Q: The target is an IPT/TIG domain-containing protein from Braconidae, with the sequence: MTACEIGIYPALPLQTPCIKAISPSEGWTSGGSTVIIIGEHFFDGLQVVFGSMLVWSELITDHAIKVQTPPRQAPGVVEVTLSYKSKQFCKGSPGRFVYVCK

The starting binder is an antibody Fv, its heavy chain (HC) and light chain (LC) each numbered sequentially: VH: QVQLVQSGAEVKKPGASVKVSCKASGYTSKSYETSWVRQAPGQGIEWMGWIFDPLRESNYAQKVQGRVTMTTDRSTSTAYMDLRSLRSDDTAVYYCARELPGYSRETGYYYGIDVWGQGTTVTVSS VL: DVVMTQSPLSLPVTLGQPASISCRSSQSLLQRFGLTYLNWFQQRPGQSPRRLIYKVSNRASGVPDRFSGSGSGTDFTLKISRVEAEDVGFYYCMQDGYDPYTFGGGTKVEIK

The predicted pose of the binder on its target:
């Protein structure tokens, strides 16, 4: 359980990046689908993580990032989170993405 | 073609302050991390701190904590380092360096695209 | 603080011969997702530093392919396969994955 999950947040900077929505929010376990992540305070170099996998991403605006979904061995729900180098951003809820079998 | 151009050399007396500027030219990306380092005559490189403009956060080396303020001005693409209460052992060449985040399909994420300023000599003497 | 230790401190080399510089960190630099933020910089006499290598082994833009980086964990190496006259200067390893960012003490490369 991360510090974000147990509600022990230090005061976060007002410009902390956060996810508001993900579209589409499901896709095939084979990966490679384009997904748009909608949020706030995005910047160049912000890392997007699907479950435990860092993915290639493209900043569109400070409110939108385009990613290609990574493959996954099994169907299920993963959390989509943001990080930068060693810093993990916990503002708001993590995104959710559902992998389904074809 | 990104260049960092720093303000000119300064000669100061102990107890004074110096503010060094670092202007980026030749690129259009949004702001990111600017690090400041210094190099005393005949010595290696000492990190002084960084300012990360997207989060408006800064982190200063313990040796200069309390005496340094780093700021940015996005409208002019300029970073500033203000060092106060100068001492003779602050005599050094001060460099700014910027990390430009980027992606390469061959190498993945890369950080620390290293663009360095030309250096600003600050001499502190009585 | 992560201590970065370089060896040798002085490296006289013959033109056209290989050179190797070692850098050791006081703790592992391996982070999440297999990333290691270990850099190498070159500072020619009278000039600003420039980056040669980032993320252990990736050459920065415009850096000749005679420069290569390797290593993992706490042990890292910069190699110059064939030293040229313009390679004279100081070389520094640097980590920027943990605050505060720290540099190695430097290695002076000179032609003997």
């Amino acid at each position: 359980m991360t510090a974000c999950e147990i509600g022990i947040y230090p005061a976060l900077p007002l410009q902390t990046p956060c996810i508001k929505a993900i579209s589409p929010s499901e896709g095939w376990t084979s990966g490679g689908s384009t997904v748009i992540i909608i949020g706030e305070h995005f910047f160049d170099g912000l890392q997007v993580v699907f479950g435990s996998m860092l993915v290639w991403s493209e900043l569109i605006t400070d409110h939108a990032i385009k990613v290609q979904t990574p493959p996954r061995q099994a169907p299920g729900v993963v959390e989509v989170t943001l990080s930068y180098k060693s810093k993990q951003f916990c503002k708001g809820s993590p995104g959710r993405f559902v992998y389904v079998c074809k | 073609q990104v260049q960092l151009v720093q303000s000119g050399a300064e000669v100061k007396k102990p107890g004074a302050s110096v503010k060094v500027s670092c202007k980026a030219s030749g690129y259009t990306s949004k702001s990111y991390e600017t690090s400041w380092v210094r190099q005393a005559p005949g010595q290696g490189i000492e990190w002084m701190g960084w300012i990360f403009d997207p989060l408006r956060e800064s982190n200063y080396a313990q040796k200069v904590q309390g005496r340094v303020t780093m700021t940015t001005d996005r409208s002019t693409s300029t970073a500033y380092m203000d060092l106060r209460s100068l001492r003779s052992d602050d005599t050094a060449v001060y460099y700014c360096a910027r990390e430009l985040p980027g992606y390469s399909r061959e190498t993945g994420y890369y950080y620390g695209i290293d663009v360095w300023g030309q250096g600003t000599t600050v001499t502190v003497s009585s | 603080d992560v201590v970065m230790t370089q060896s040798p401190l002085s490296l006289p080399v013959t033109l056209g011969q290989p050179a190797s510089i070692s850098c050791r960190s006081s703790q592992s630099l391996l982070q999440r997702f297999g990333l290691t933020y270990l850099n190498w910089f070159q500072q020619r006499p009278g000039q600003s530093p420039r980056r040669l290598i980032y993320k252990v082994s990736n050459r920065a833009s415009g850096v000749p392919d005679r420069f290569s980086g390797s290593g993992s964990g706490t042990d890292f190496t910069l190699k110059i396969s064939r030293v040229e006259a313009e390679d004279v200067g100081f070389y520094y390893c640097m980590q920027d994955g943990y605050d505060p960012y720290t540099f190695g003490g430097g290695t002076k490369v000179e032609i003997k």

Where does it sit?

A: Every structure and every shift in binding here comes from computation, not experiment. HC CDR-H2 lies against target Pro13, Phe43, Tyr84 and Phe89, while CDR-H3 reaches from target Asp44 to Leu54 and Trp56. LC Phe33 covers target Val49 and Leu54. Target Lys85 forms salt bridges with HC Glu99 and LC Asp96. This design is the first reference, the running best against which each round is compared.

Q: The first round is HC P101S, in CDR-H3, where the proline rests against target Asp44. What happens?

A: The mutation is predicted to boost binding, and it enters the reference. Ser101 hydrogen-bonds to the backbone of target Asp44, and HC Tyr109 gains a bond to that of target Val48, though LC Arg32 loses its bond to target Gln88. A small polar residue probably suits this exposed backbone better than proline, which cannot donate a hydrogen bond.

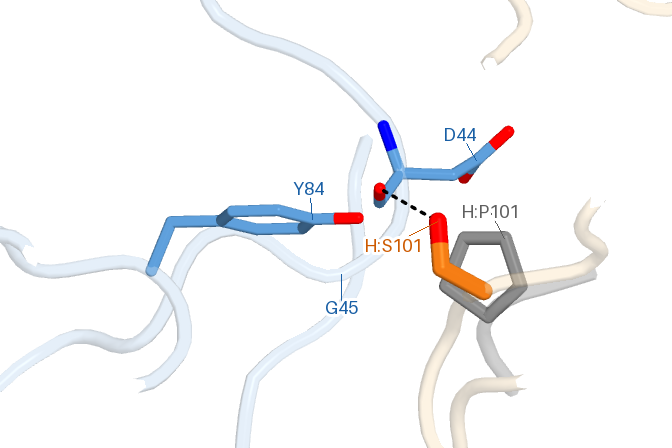
HC P101S, with the old side chain in gray, the new one in orange, and target Asp44, Gly45 and Tyr84 in blue. Here and below, any dashes link polar atoms that lie close in one sampled model; only those that persist from model to model count as bonds in the text.

Q: HC G112Y changes a CDR-H3 glycine with no lasting hold on the target. How does it fare?

A: It is predicted to be damaging. Tyr112 finds no partner either. HC Tyr103 and Arg105 reach target Glu58, but HC Ser101 loses its backbone bond and HC Tyr109 leaves target Gly45 and Gln47. The loop may need glycine's flexibility or small size.

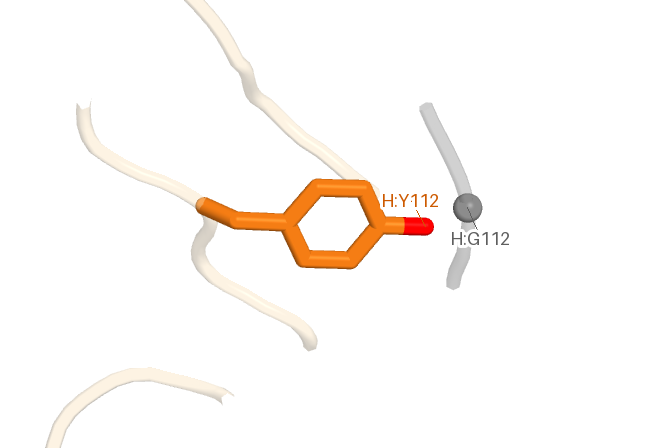
HC G112Y, with the old binder laid onto the new pose.

Q: What about HC S104Y/G112Y, at two CDR-H3 positions that make no consistent target contact?

A: Predicted binding is sharply diminished. Neither tyrosine engages the target, and the binder settles in a different position, losing the HC Ser101 bond to target Asp44 and the HC Arg56 contact with target Gln15. The added bulk plausibly distorts the loop.

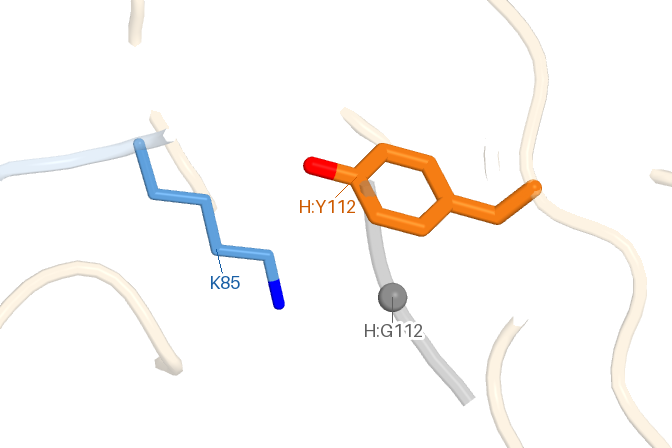
HC G112Y from this pair near target Lys85, with the old binder laid onto the new pose.

Q: LC R32F is in CDR-L1, where the arginine lies against target Gln88. What is the result?

A: The swap is predicted to diminish binding. Phe32 meets the same glutamine, so the contacts leave the loss unexplained. This polar patch may prefer a flexible, charged side chain to an aromatic ring.

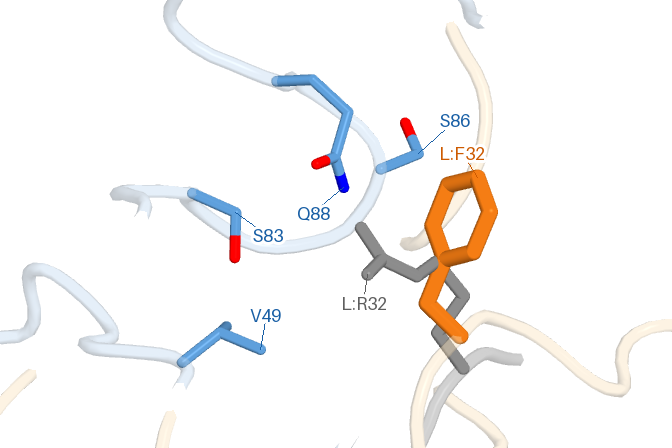
LC R32F beside target Val49, Ser83, Ser86 and Gln88.

Q: And HC P54A, at a CDR-H2 proline that touches target Phe43?

A: This one is predicted to be advantageous and is carried forward. Ala54 keeps the Phe43 contact and adds a hydrogen bond from its backbone to target Gln15. Nearby, HC Leu55 gains contact with target Phe43, and HC Glu57 with target Pro13. Removing the proline ring frees a backbone NH and probably lets the loop nestle closer.

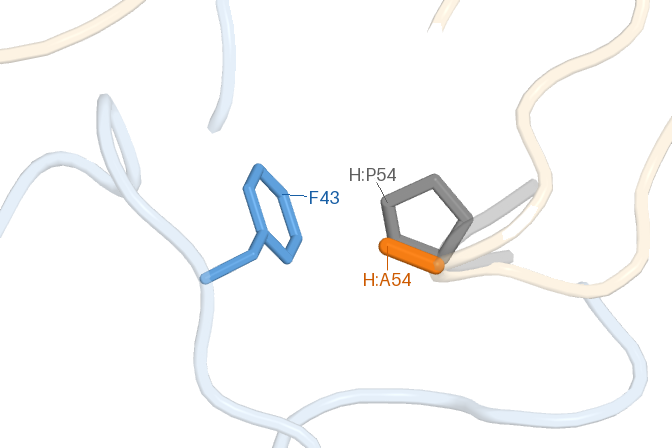
HC P54A beside target Phe43.

Q: Now HC S104Y comes alone. The serine only grazes target Trp56. What does tyrosine do?

A: It is predicted to weaken binding. Tyr104 engages Trp56 no better. HC Glu99 gains a bond to target Tyr84, while HC Glu57 slips off target Pro13. The ring seems to add bulk without finding a useful surface.

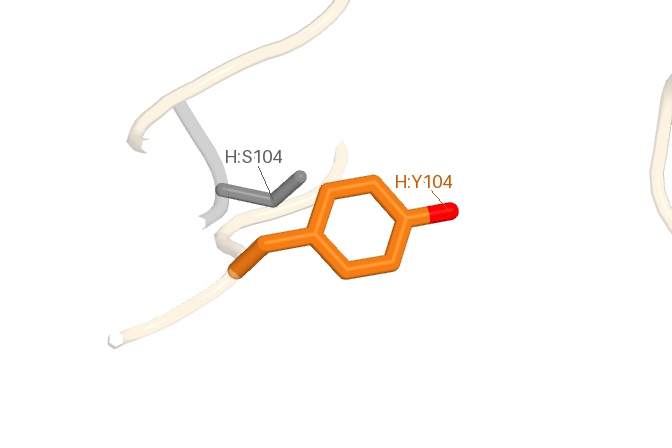
HC S104Y, with no target residue close enough to draw.

Q: HC G102S alters a CDR-H3 glycine that brushes target Asp44 and Gly45. How does that go?

A: The mutation is predicted to be damaging. Ser102 has no regular target contact. HC Ser101 trades the backbone of target Asp44 for its side chain, and HC Tyr109 loses target Gln47 and Val48. Even a small side chain may disturb this stretch of the loop.

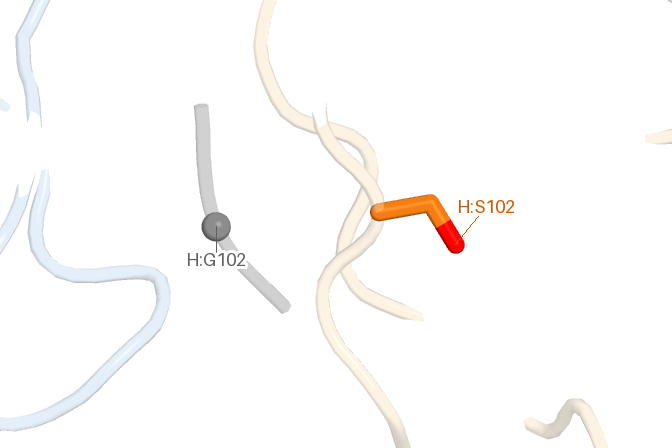
HC G102S, with the old binder laid onto the new pose.

Q: Next is HC Y32F/LC R32F. The CDR-H1 tyrosine stays off the target, and the arginine lightly touches target Val49, Ser83 and Gln88. What follows?

A: Together they are predicted to diminish binding greatly. HC Phe32 remains out of contact, LC Phe32 leans on target Gln88, and HC Tyr109 loses its bond to target Val48. LC R32F was unfavorable alone on an earlier reference, but neither its share here nor the size of the drop is clear from the contacts.

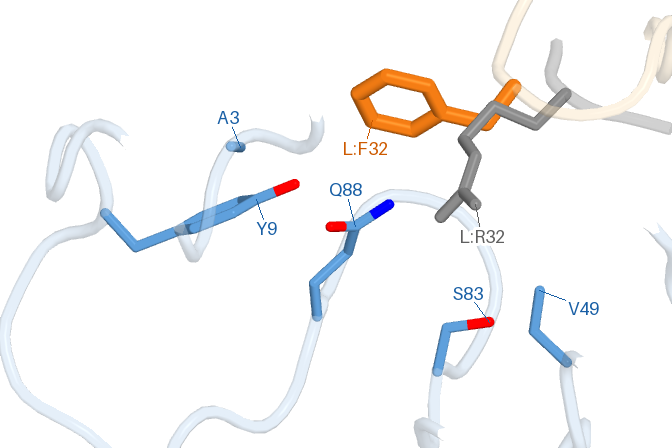
LC R32F from this pair, with target Val49, Ser83 and Gln88 among the residues drawn.

Q: In CDR-L1, LC Tyr37 hydrogen-bonds to target Gln47 and flanks target Lys85. What does LC Y37F do?

A: Binding is predicted to suffer. Phe37 still flanks the lysine but has no hydroxyl for Gln47, and that missing bond is the likely cost.

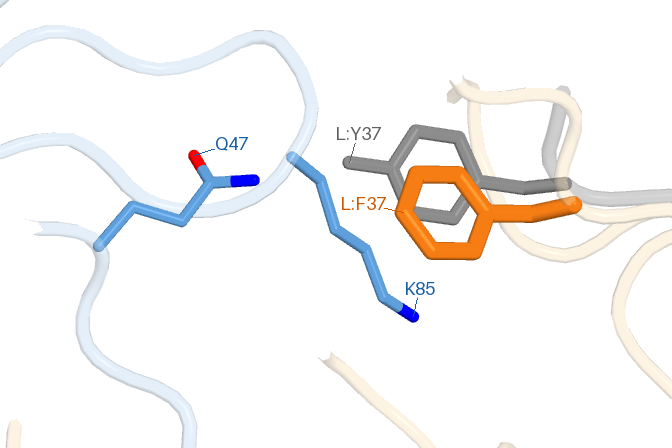
LC Y37F beside target Gln47 and Lys85.

Q: Consider HC Y111T/LC A60Y. The CDR-H3 tyrosine touches target Gly45, Gln47, Tyr84 and Lys85, hydrogen-bonding to Gln47 and the Gly45 backbone. The CDR-L2 alanine is away from the target. What is the outcome?

A: The pair is predicted to boost binding, and both mutations join the reference. HC Thr111 keeps only the Lys85 contact, and LC Tyr60 makes none. HC Glu33 now lies against target Tyr84 and forms a salt bridge with target Lys85, while HC Tyr103 reaches target Leu54. HC Ser101 and Tyr109 give up bonds to the target backbone. The smaller threonine may let the site rearrange around the lysine, but neither mutation is tried alone, so neither can take the credit.

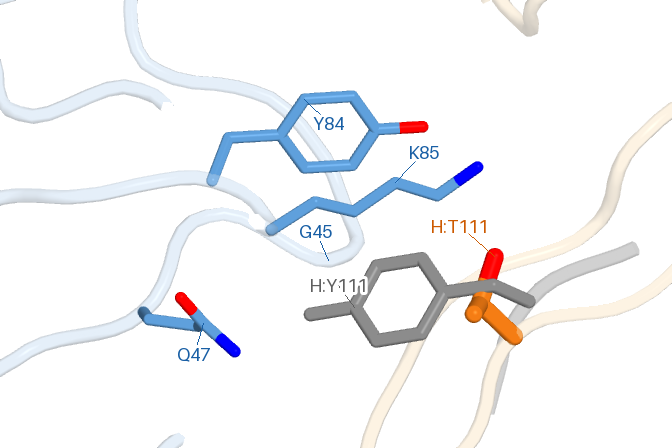
HC Y111T from this pair, beside target Gly45, Gln47, Tyr84 and Lys85.

Q: HC E99P replaces the CDR-H3 glutamate paired with target Lys85. What comes of it?

A: It is predicted to be severely damaging. Pro99 does not engage the target, HC Glu33 loses target Tyr84 and Lys85, and HC Lys30 leaves target Asp44. The lost charge probably matters, though proline may also bend the base of the loop.

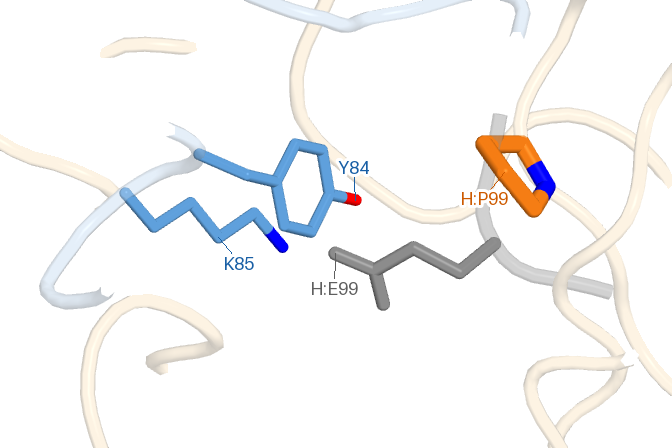
HC E99P beside target Tyr84 and Lys85.

Q: HC G112Y returns on the current reference, where the glycine still has no target partner. How does it do here?

A: A large loss of binding is predicted. Tyr112 again makes no lasting contact, while HC Glu99 loses its salt bridge to target Lys85 and HC Glu33 leaves target Tyr84. As before, the harm appears to be indirect, through the shape of the loop.

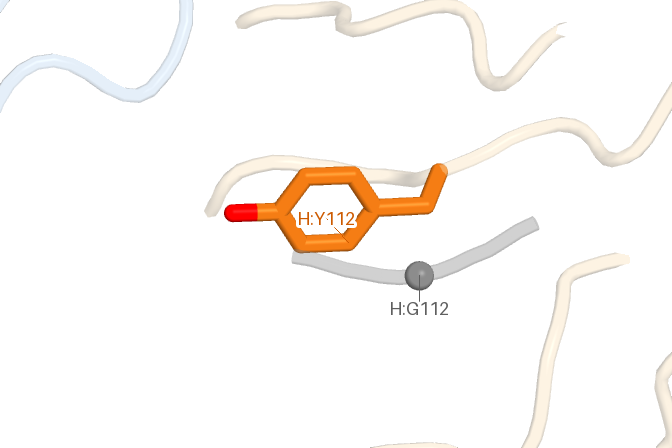
HC G112Y on the current reference, with the old binder laid onto the new pose.

Q: What about LC F33L, where the CDR-L1 phenylalanine covers target Val49 and Leu54?

A: It is predicted to be tolerated, with binding about the same, so the reference keeps phenylalanine. Leu33 covers both residues, although HC Arg105 loses target Trp56. This patch appears to accept aliphatic and aromatic side chains alike.

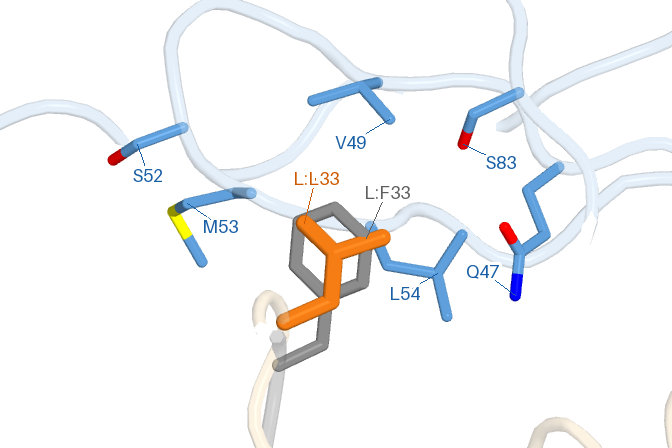
LC F33L near target Val49, Ser52 and Leu54.

Q: HC Leu55 in CDR-H2 contacts target Pro13, Pro17, Phe43 and Phe89, and its backbone bonds to those of target Leu14 and Gln15. What does HC L55I change?

A: Predicted binding hardly moves, and leucine stays. Ile55 keeps both prolines, Phe43 and the Leu14 bond. It loses Phe89 and now touches Gln15 without the backbone bond, while HC Ser101 gains a bond to target Tyr84. Either isomer seems to fill this hydrophobic pocket adequately.

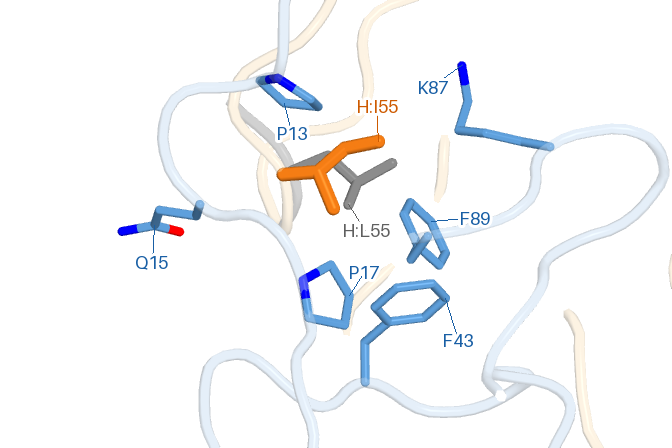
HC L55I among target Pro13, Gln15, Pro17, Phe43 and Phe89.

Q: LC Q31E/R32F changes a glutamine that skims target Lys85 and Ser86 and an arginine resting on target Gln88. What is predicted?

A: The pair is predicted to diminish binding. Glu31 only skims Ser86 and forms no salt bridge with Lys85, while Phe32 lies against Ser86 instead of Gln88. The result fits a preference for arginine at LC position 32, though the glutamate's own effect is unknown.

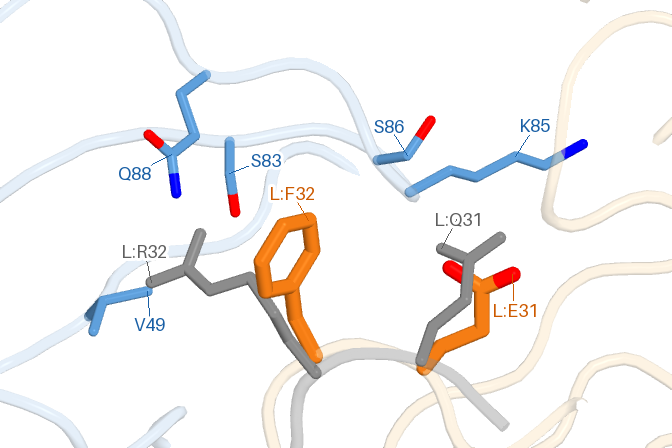
LC Q31E/R32F near target Lys85, Ser86 and Gln88.

Q: And HC T111Q, where the threonine sits against target Lys85?

A: That is predicted to be damaging. Gln111 fails to hold the lysine, and HC Tyr103 loses target Leu54. A short, branched side chain may fit here better than a longer, flexible one.

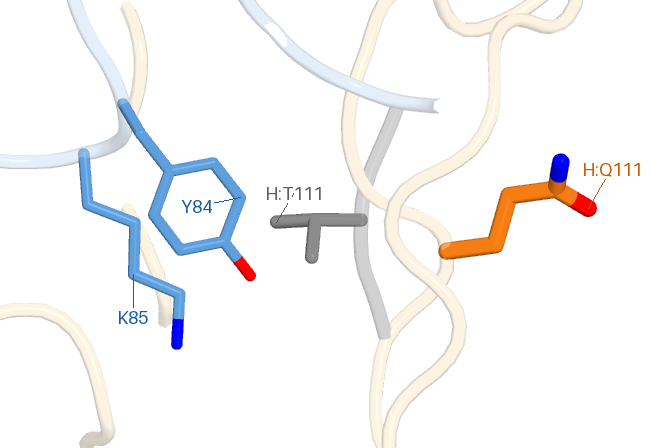
HC T111Q near target Tyr84 and Lys85.

Q: HC Ser101 now makes only glancing contact with target Asp44, Gly45 and Tyr84. How does HC S101Q fare?

A: Weaker binding is predicted. Gln101 presses against Gly45 and Tyr84 and hydrogen-bonds to the latter, but HC Glu33 loses its own contact with that tyrosine. The longer side chain may displace a more useful neighbor.

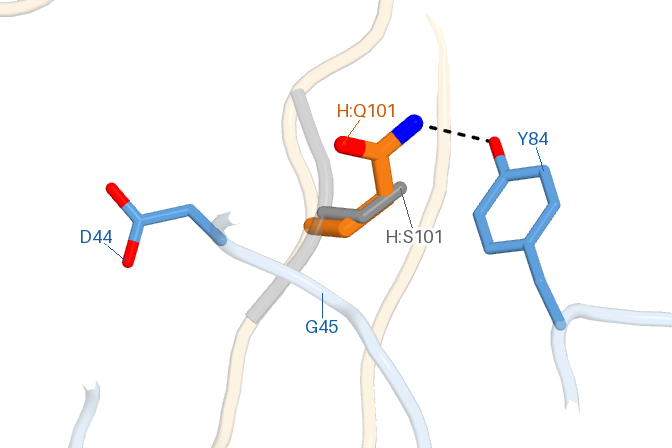
HC S101Q beside target Asp44, Gly45 and Tyr84.

Q: Which design is best overall?

A: The one carrying HC P54A/P101S/Y111T and LC A60Y. It is predicted to bind far better than the start, and its interface is modelled with confidence. Its sequence is: VH: QVQLVQSGAEVKKPGASVKVSCKASGYTSKSYETSWVRQAPGQGIEWMGWIFDALRESNYAQKVQGRVTMTTDRSTSTAYMDLRSLRSDDTAVYYCARELSGYSRETGYYTGIDVWGQGTTVTVSS VL: DVVMTQSPLSLPVTLGQPASISCRSSQSLLQRFGLTYLNWFQQRPGQSPRRLIYKVSNRYSGVPDRFSGSGSGTDFTLKISRVEAEDVGFYYCMQDGYDPYTFGGGTKVEIK

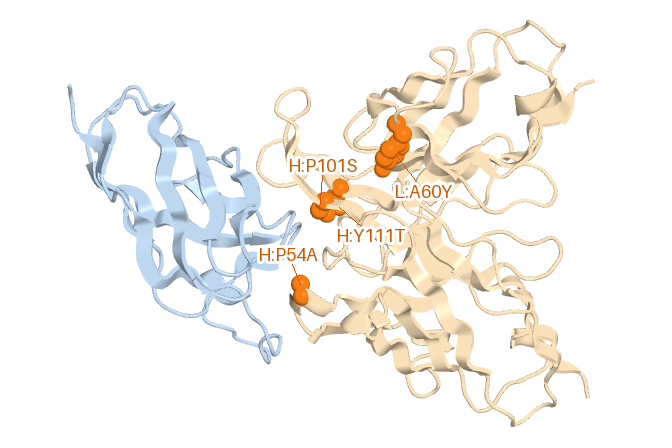
The final complex, with the target in pale blue, the binder in pale orange and the side chains that differ from the start as orange spheres.

Q: What does this target want from a binder?

A: The predictions favor acidic and polar partners around target Lys85: HC Glu33, HC Glu99, LC Asp96 and LC Tyr101. Beside them, LC Tyr37 supplies a hydroxyl for target Gln47, and LC position 32, near target Gln88, prefers arginine to phenylalanine. HC Glu57 and LC Asp99 pair with target Lys87, though neither is varied.

The hydrophobic patches appear more forgiving. Leucine or isoleucine serves at HC 55, by target Pro13, Pro17 and Phe43, and phenylalanine or leucine at LC 33, over target Val49 and Leu54. Alanine at HC 54 leaves the backbone free to bond with target Gln15.

In CDR-H3, HC Tyr103, Arg105 and Tyr109 cover the surface around target Leu54 and Trp56, and the predictions favor small residues around them: serine at HC 101 and 104, glycine at 102 and 112, and threonine over glutamine at 111. They argue against enlarging those residues, even ones that never touch the target, and against proline at HC 54, 99 or 101.